Minibinder mutants against bacterial phosphoglycerate mutase

Target, a bacterial phosphoglycerate mutase: MASLIFLTHPEVVIDPDRPVPEWPLNATGRARMERFAERLADRDVSAVYASTERKAMDGAAIVAERLGLSYDTDEALGENDRSSTGFIAPPEFWDVVREFFGNPHESIRGWERAIDAQTRIVNAVSRILREDETSGDIVVVSHGGVGCLLTAHLQKVEIGRESRPSHPGGGCFIRIDRDTFALTQDWRTIEDGFVS

Starting binder: MNKKEFMEELEKAIEEAAKKHEGDEEELEEMKEAVRERANEYFDRVAKSPEEEVDKEDMLRKIQMYYEMLEHAVENGSLDLLKDMLAFGEYD

Predicted complex (target, then binder):
């Protein structure tokens, strides 16, 4: 049964002096993605997509190269738009994220509202499922925030009540049935791999 | 940095973050243990074995993240806040 593998990018270079979407994967994140690409080579993966953010493209490039595929980008696969604040340093960042998920119909600090980001990511993934003409697994490299919002939709729960990635630093994935748009595997780390 | 070195540095950070504690000692110990468990799990996932040397700068930055999470949770007296921060992680 072919599935869409929605994958969150792993560790990045954090640079407060650069726009967050321009941050690349760091050495740890690249190594983790390379190991996961080896696992994906044992599957029938036929398409790779990424957001237009550097970290997601870095991850997709690693996967695509190992599999002998190219990847497509889609801005709609991006993280919730945080351009109104740019980088927010810890611990303030976590308070703002908590507000974001806790108040989905409000723009927190000018950020894209959680409800709008949810609509966007659901529509983007749905479009890929509808329009991708290949028959194998699809890999989508995206982000933790929108990944949680997508999961809330798939689980039919309120934003903030969804299952969350189990590993700080990203590199987690869920699986979605290509035909039904149903969640078939909850969050796992790329190290734990696939349930047989 | 291997796992022994990572956990030793983490313990220093945990004790430093805990210095501002003014509340329930049982809750403080629960907070410390949550951080230890998550950090222990993290290292095991990024390294092939406890003896593997993982990039020191990446690991020290991760320890700084755990310090900031714990310090913030201690200042707010909130284990729930800590659990949320550990679930959010450092992202994006």
């Amino acid at each position: 049964m072919a599935s869409l593998i929605f994958l969150t990018h792993p560790e990045v270079v954090i640079d407060p002096d650069r726009p967050v979407p321009e941050w690349p994967l760091n050495a740890t994140g690249r190594a983790r993605m390379e190991r996961f690409a080896e696992r994906l080579a044992d599957r029938d993966v036929s398409a790779v997509y990424a957001s237009t953010e550097r970290k997601a493209m870095d991850g997709a490039a690693i996967v695509a190269e190992r599999l002998g595929l190219s990847y497509d980008t889609d801005e709609a696969l991006g993280e919730n738009d945080r351009s109104s604040t740019g980088f927010i340093a810890p611990p303030e960042f976590w308070d703002v994220v908590r507000e974001f998920f806790g108040n989905p119909h409000e723009s927190i600090r000018g950020w894209e509202r959680a409800i709008d980001a949810q609509t966007r990511i659901v529509n983007a993934v749905s479009r890929i499922l509808r329009e991708d003409e290949t028959s194998g697994d699809i890999v989508v490299v995206s982000h933790g925030g929108v990944g949680c919002l997508l999961t809330a939709h798939l689980q039919k729960v309120e934003i903030g009540r969804e299952s969350r990635p189990s590993h700080p630093g990203g590199g987690c994935f869920i699986r979605i049935d290509r035909d039904t748009f149903a969640l078939t595997q909850d969050w796992r780390t790329i190290e734990d791999g696939f349930v047989s | 940095m291997n796992k022994k070195e990572f956990m030793e540095e983490l313990e220093k950070a945990i004790e430093e973050a805990a210095k501002k504690h003014e509340g329930d000692e049982e809750e403080l110990e629960e907070m410390k243990e949550a951080v230890r468990e998550r950090a222990n799990e993290y290292f095991d996932r990024v390294a092939k074995s406890p003896e593997e040397e993982v990039d020191k700068e990446d690991m020290l930055r991760k320890i700084q993240m755990y310090y900031e999470m714990l310090e913030h949770a201690v200042e707010n007296g909130s284990l729930d806040l800590l659990k949320d921060m550990l679930a959010f992680g450092e992202y994006d």

All structures and binding outcomes below were predicted computationally, and none was measured.

1. The first mutant was E41R+G89D+Y91K. Binder E41, in helix 2, had no stable contact. In the C-terminal tail, G89 hydrogen-bonded through its backbone to target W94, while Y91 lay against target R82, F93 and V97 and hydrogen-bonded to R82. These mutations greatly weakened predicted binding, and no reliable pose emerged. Putting charges beside a largely hydrophobic patch may have been costly, but no mutation could be singled out.

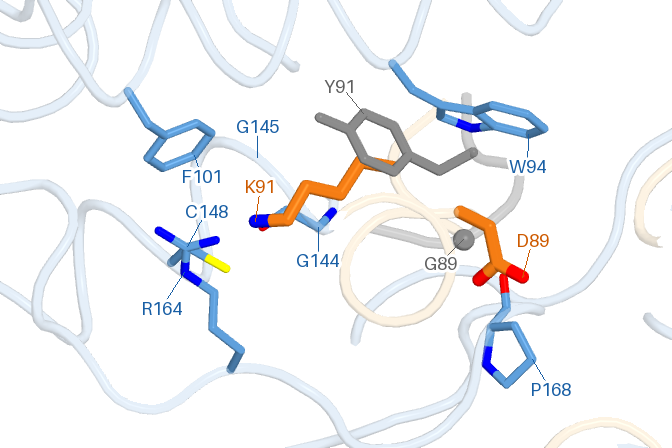
Binder mutations Y91K and G89D near target W94, F101, R164 and P168, with old side chains gray, new ones orange and target residues blue. Each close-up shows one of several predicted models, with close polar atoms joined by dashes; a bond that most other predictions lack is treated as absent in the text.

2. In M65V+M69Y+D92A, both helix 3 methionines had rested on target W94, and the backbone of terminal D92 had hydrogen-bonded to target K55. Modelled binding appeared sharply diminished. V65 made no lasting contact, although Y69 packed against and hydrogen-bonded to W94. A92 shifted to target R82 and G144, and binder E68 and F88 lost target W94 and R98, respectively. Poorer packing around W94 and a displaced tail were both plausible causes.

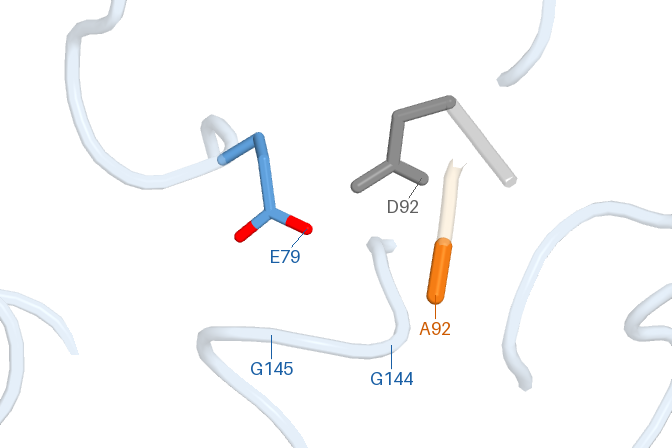
D92A near target E79, G144 and G145, with the old binder superimposed on the new pose.

3. L81E changed a helix 4 leucine that lay against target R98. The mutant formed a weaker predicted interaction than the parent sequence. E81 made a salt bridge with R98 but also sat near target D95. The tail gained some packing, while binder M65 and E68 left target W94 and binder H72 lost its hydrogen bond to D95. Repulsion between the acids and looser helix 3 contacts probably outweighed the salt bridge.

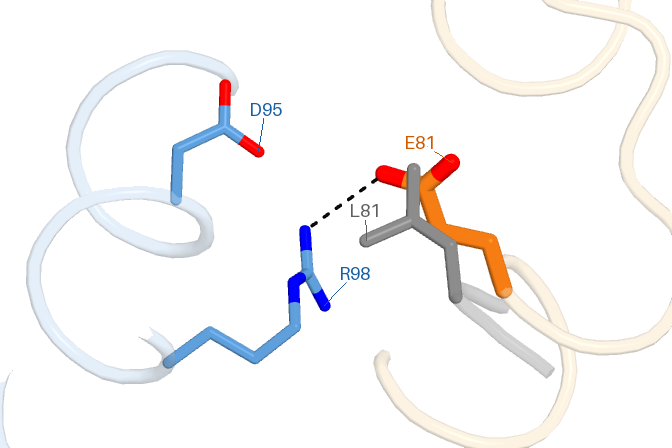
L81E beside target D95 and R98.

4. D58E+E90L altered helix 3 and the tail. Binder D58 had packed against target N26 and T28 and hydrogen-bonded to T28, whereas E90 only grazed target E11, I14 and G169. Predicted affinity was severely compromised, and the model found no trustworthy pose. The longer glutamate may have overshot the hydrogen bond to T28, though its effect could not be separated from that of E90L.

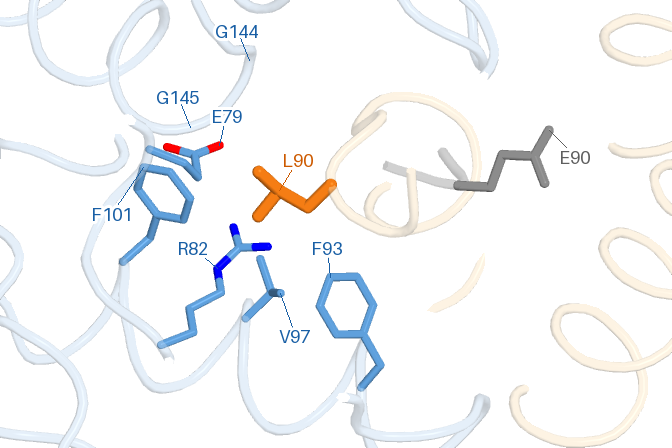
E90L near target E79, R82, F93 and V97, with the mutant superimposed on the earlier design's pose.

5. In V46G+V54T+L81R, binder V46 in helix 2 had packed against target T28, loop residue V54 had brushed the same threonine, and L81 had contacted target R98. The parent sequence was predicted to be by far the better binder. The mutant could not be placed with confidence. Glycine removes packing and tends to destabilize helices, and arginine at 81 would face another positive charge, so either could have contributed.

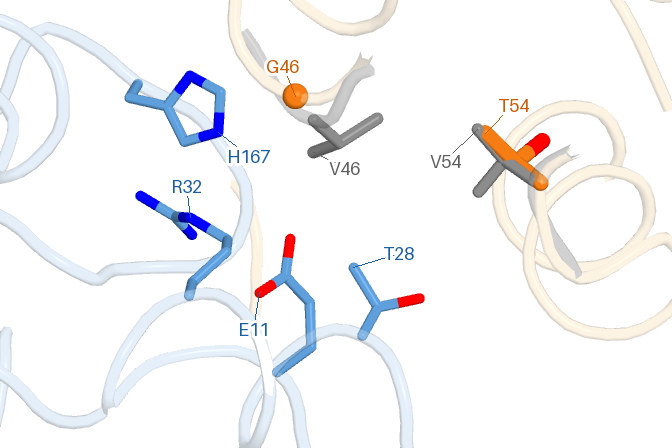
V46G and V54T near target E11, T28, R32 and H167, with the mutant superimposed on the earlier design's pose.

6. M69I replaced a helix 3 methionine resting on target W94. Placed in the parent sequence, it shifted predicted binding unfavorably. I69 still touched W94, but binder H72 lost its hydrogen bond to target D95 and binder L81 came away from target R98. A flexible, unbranched methionine probably fitted against the tryptophan with less disturbance to its neighbors.

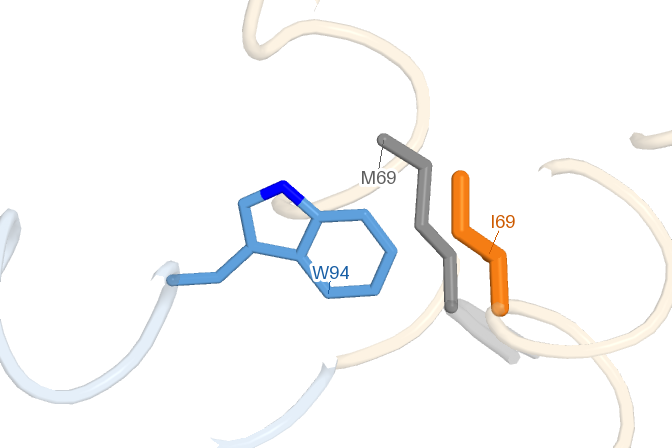
M69I beside target W94.

7. A87G+E90K changed two peripheral residues: binder A87 in helix 4 skimmed target P165, and E90 lightly touched target E11, I14 and G169. The pair greatly weakened computed binding. G87 remained marginal, and K90 gained a backbone-to-backbone hydrogen bond with target P168. These contacts did not explain the loss, although glycine may have loosened the helix end.

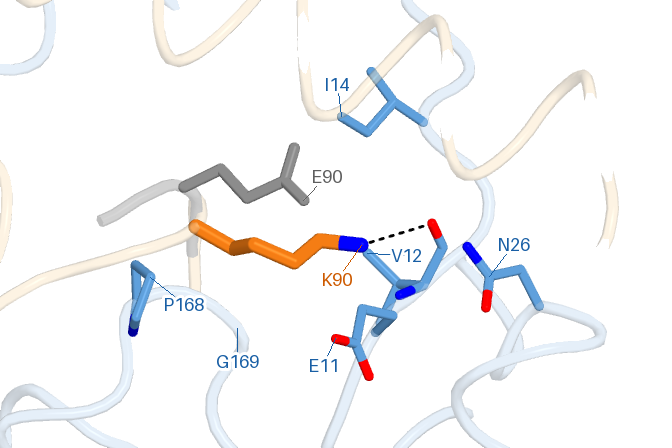
E90K near target E11, I14, P168 and G169.

8. In K48E+R61Q, binder loop residue K48 had no consistent contact, and R61 in helix 3 only grazed target I14. Predicted binding appeared enhanced, and this mutant became the parent sequence. E48 packed against target R35, while Q61 packed against I14 and hydrogen-bonded to the backbone of target V12. Binder D58 gained a bond to the target A27 backbone, though binder D84 lost its salt bridge to target R98. Both mutations plausibly helped, one bringing an acid to an arginine and the other an amide to exposed backbone.

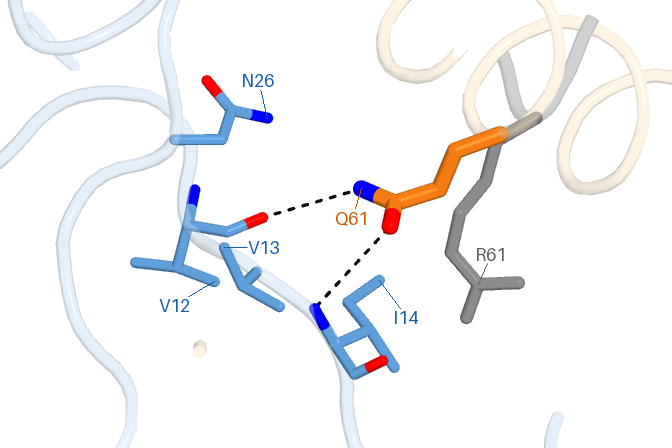
R61Q beside target V12, V13, I14 and N26.

9. Q61Y+M85W replaced the glutamine that contacted target V12 and I14, and a helix 4 methionine lying on target W94. The predicted interaction was weaker than that of the parent sequence. Y61 kept the I14 packing but lost the V12 hydrogen bond. W85 reached target P91 as well as W94, while binder E68 lost W94. Binder R38 bonded to the target S166 backbone and the binder D84 salt bridge returned, but these gains apparently could not offset the lost bond or possible crowding at W94.

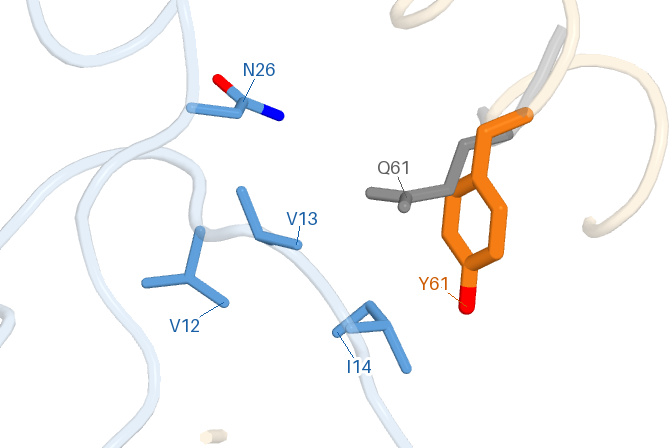
Q61Y beside target V12, V13, I14 and N26.

10. In R38M+H72R+G89I, binder R38 in helix 2 had touched target P168, H72 in helix 3 had touched target P91, and the G89 backbone had bonded to target W94. Computed affinity fell steeply. M38 and R72 kept their packing partners, and binder R72 and D84 formed salt bridges to target D95 and R98, respectively. I89 packed against W94 and P168 but lacked the backbone bond. Losing glycine's small size and conformational freedom was a plausible cause, though it was not tested alone.

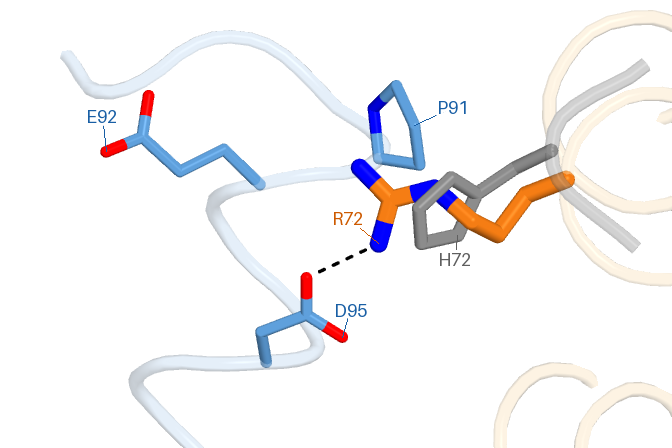
H72R near target P91, E92 and D95.

11. In E68L+F88I+E90D, binder E68 in helix 3 had lain on target P90 and W94, F88 in helix 4 on target R164, and E90 at the fringe of target E11 and G169. The mutant was predicted to outperform the parent sequence and replaced it. L68 kept both contacts, I88 settled against target W94 and V97, and D90 made a backbone-to-backbone bond with target P168. Binder D84 regained its salt bridge to target R98. Better hydrophobic coverage of W94 was the likeliest reason, since the same P168 bond had not rescued mutant 7.

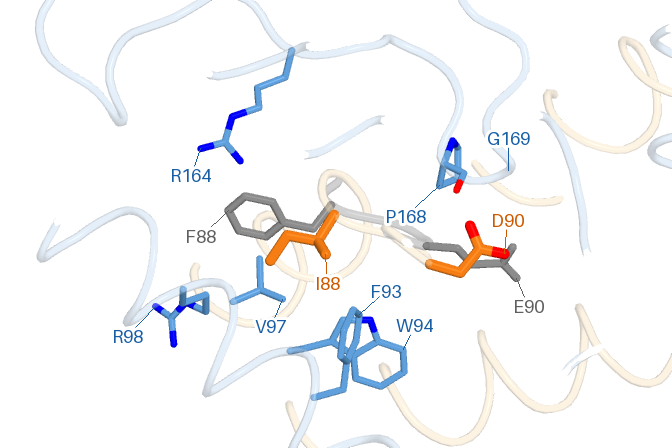
F88I and E90D near target W94, V97, R98, R164 and P168.

12. Y91P changed a tail residue that by then packed against target V97, F101 and G144, with a backbone bond to target R82. It shifted modelled binding favorably and was carried forward. The new proline nestled among target W23, F87, P90 and F93. Binder Q61 gained a bond to the target I14 backbone, and binder M65 reached target I14 and P90, although binder D90 and D92 lost backbone bonds to target P168 and H9. Proline packs well against aromatic rings and restricts the backbone, which probably helped seat the tail.

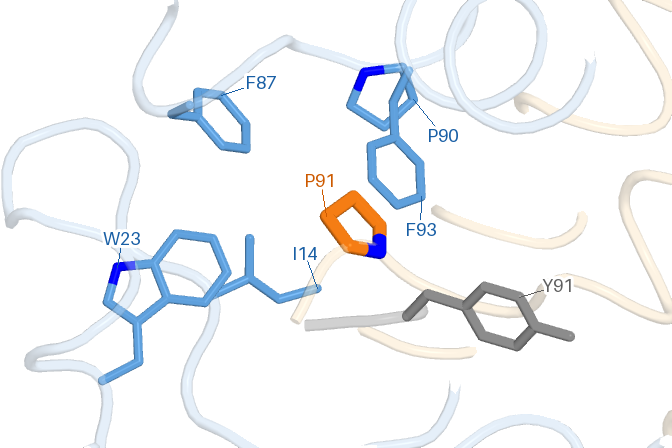
Y91P among target I14, W23, F87, P90 and F93, with the old binder superimposed on the new pose.

13. E37K+R38E reversed two charges in helix 2, where binder E37 had no regular contact and R38 touched target P168. Predicted binding stayed about the same, and the parent sequence was kept. K37 also lacked a partner, E38 still touched P168, and binder R45 gained a hydrogen bond to target H167. The P168 contact apparently did not require a positive charge.

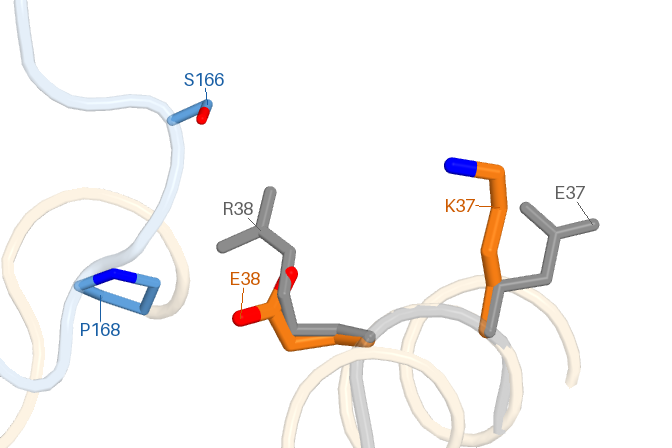
R38E and E37K near target S166 and P168.

14. In H72F+I88P+D92Q, binder H72 had packed against target P91 and bonded to target D95, and I88 had covered target W94 and V97. Binder D92 had touched target H9 and bonded through its backbone to target K55, close to the like charge of target E79. Modelled binding appeared greatly diminished. F72 lost the D95 bond, P88 moved to target P165, S166 and H167, and Q92 moved to target F93 and the target I88 backbone. Binder Q61 and M65 lost contacts with target I14, as did L68 with target P90. Proline may have distorted the end of helix 4, but all three sites had changed.

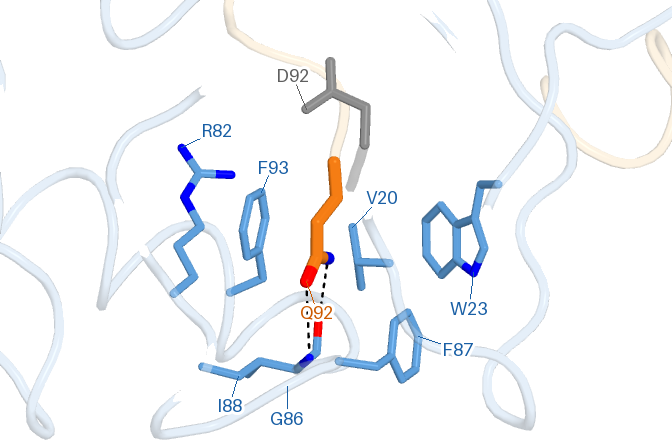
D92Q near target W23, R82, F87, I88 and F93.

15. In R38K+R45Q+M69F, binder R38 had contacted target P168, R45 in helix 2 had contacted target H167 and T189, and M69 had contacted target W94. The computed interaction was weaker than that of the parent sequence. K38 merely brushed target S166, Q45 bonded to H167 and touched target E191, and F69 stayed on W94. Binder I88 and D90 gained contacts, but Q61 lost its bonds to the target backbone and M65 left target I14. The rigid ring at 69 may have shifted helix 3, though it was not isolated.

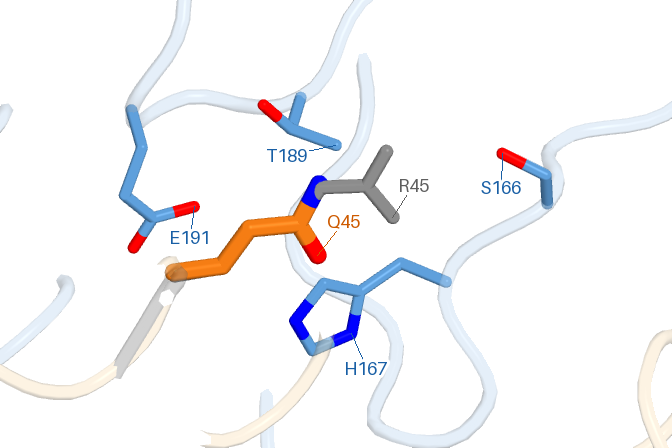
R45Q near target S166, H167, T189 and E191.

16. R38Y+R45M replaced the same two arginines, which lay against target P168 and against target H167 and T189, respectively. Predicted affinity was essentially unaltered, so the parent sequence stayed. Y38 kept P168, and M45 kept both partners while adding target R32 and E191. Packing seemed to matter more than charge at these positions.

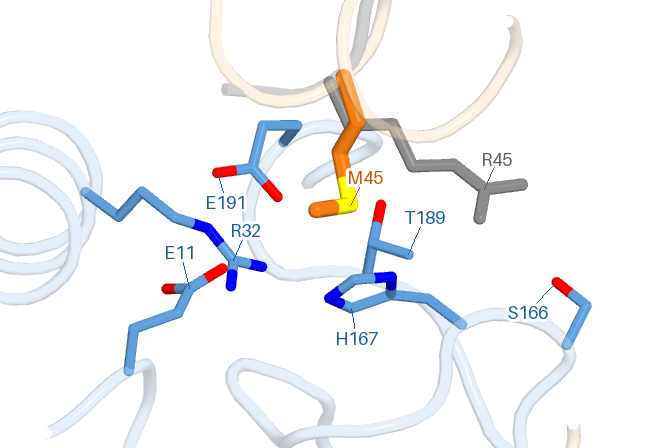
R45M near target R32, H167, T189 and E191.

The best design was mutant 12, which carried K48E+R61Q+E68L+F88I+E90D+Y91P. It had a confidently modelled interface and was predicted to bind far better than the start.

Final binder: MNKKEFMEELEKAIEEAAKKHEGDEEELEEMKEAVRERANEYFDRVAESPEEEVDKEDMLQKIQMYYLMLEHAVENGSLDLLKDMLAIGDPD

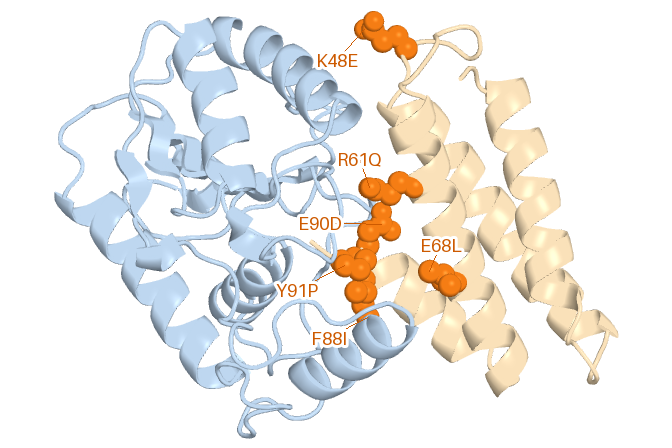
The final complex, with the target pale blue, the binder pale orange and side chains that differ from the start as orange spheres.

The predictions favored a hydrophobic surface around target W94, formed by binder L68, M69, M85 and I88, with M65 nearby on target I14 and P90. They favored proline at binder 91 against the target's aromatic cluster, and leucine at 81 beside target R98. The preferred designs had glycine at 89, D58 bonding to target N26 and T28, Q61 bonding to the backbone of target V12 and I14, H72 facing target D95, and acids at 48 and 84 facing target R35 and R98. Binder Y42 contacted target E11 and H167 but was never varied, while positions 38 and 45 tolerated quite different side chains.

The predictions disfavored glutamate at binder 81 and isoleucine at 69. With less certainty, because the mutations came in groups, they also argued against aromatics at 69, arginine at 81, glycine or proline in the interface helices, and replacing D58, G89 or D92. A new salt bridge or hydrogen bond was often not enough when existing contacts were disturbed.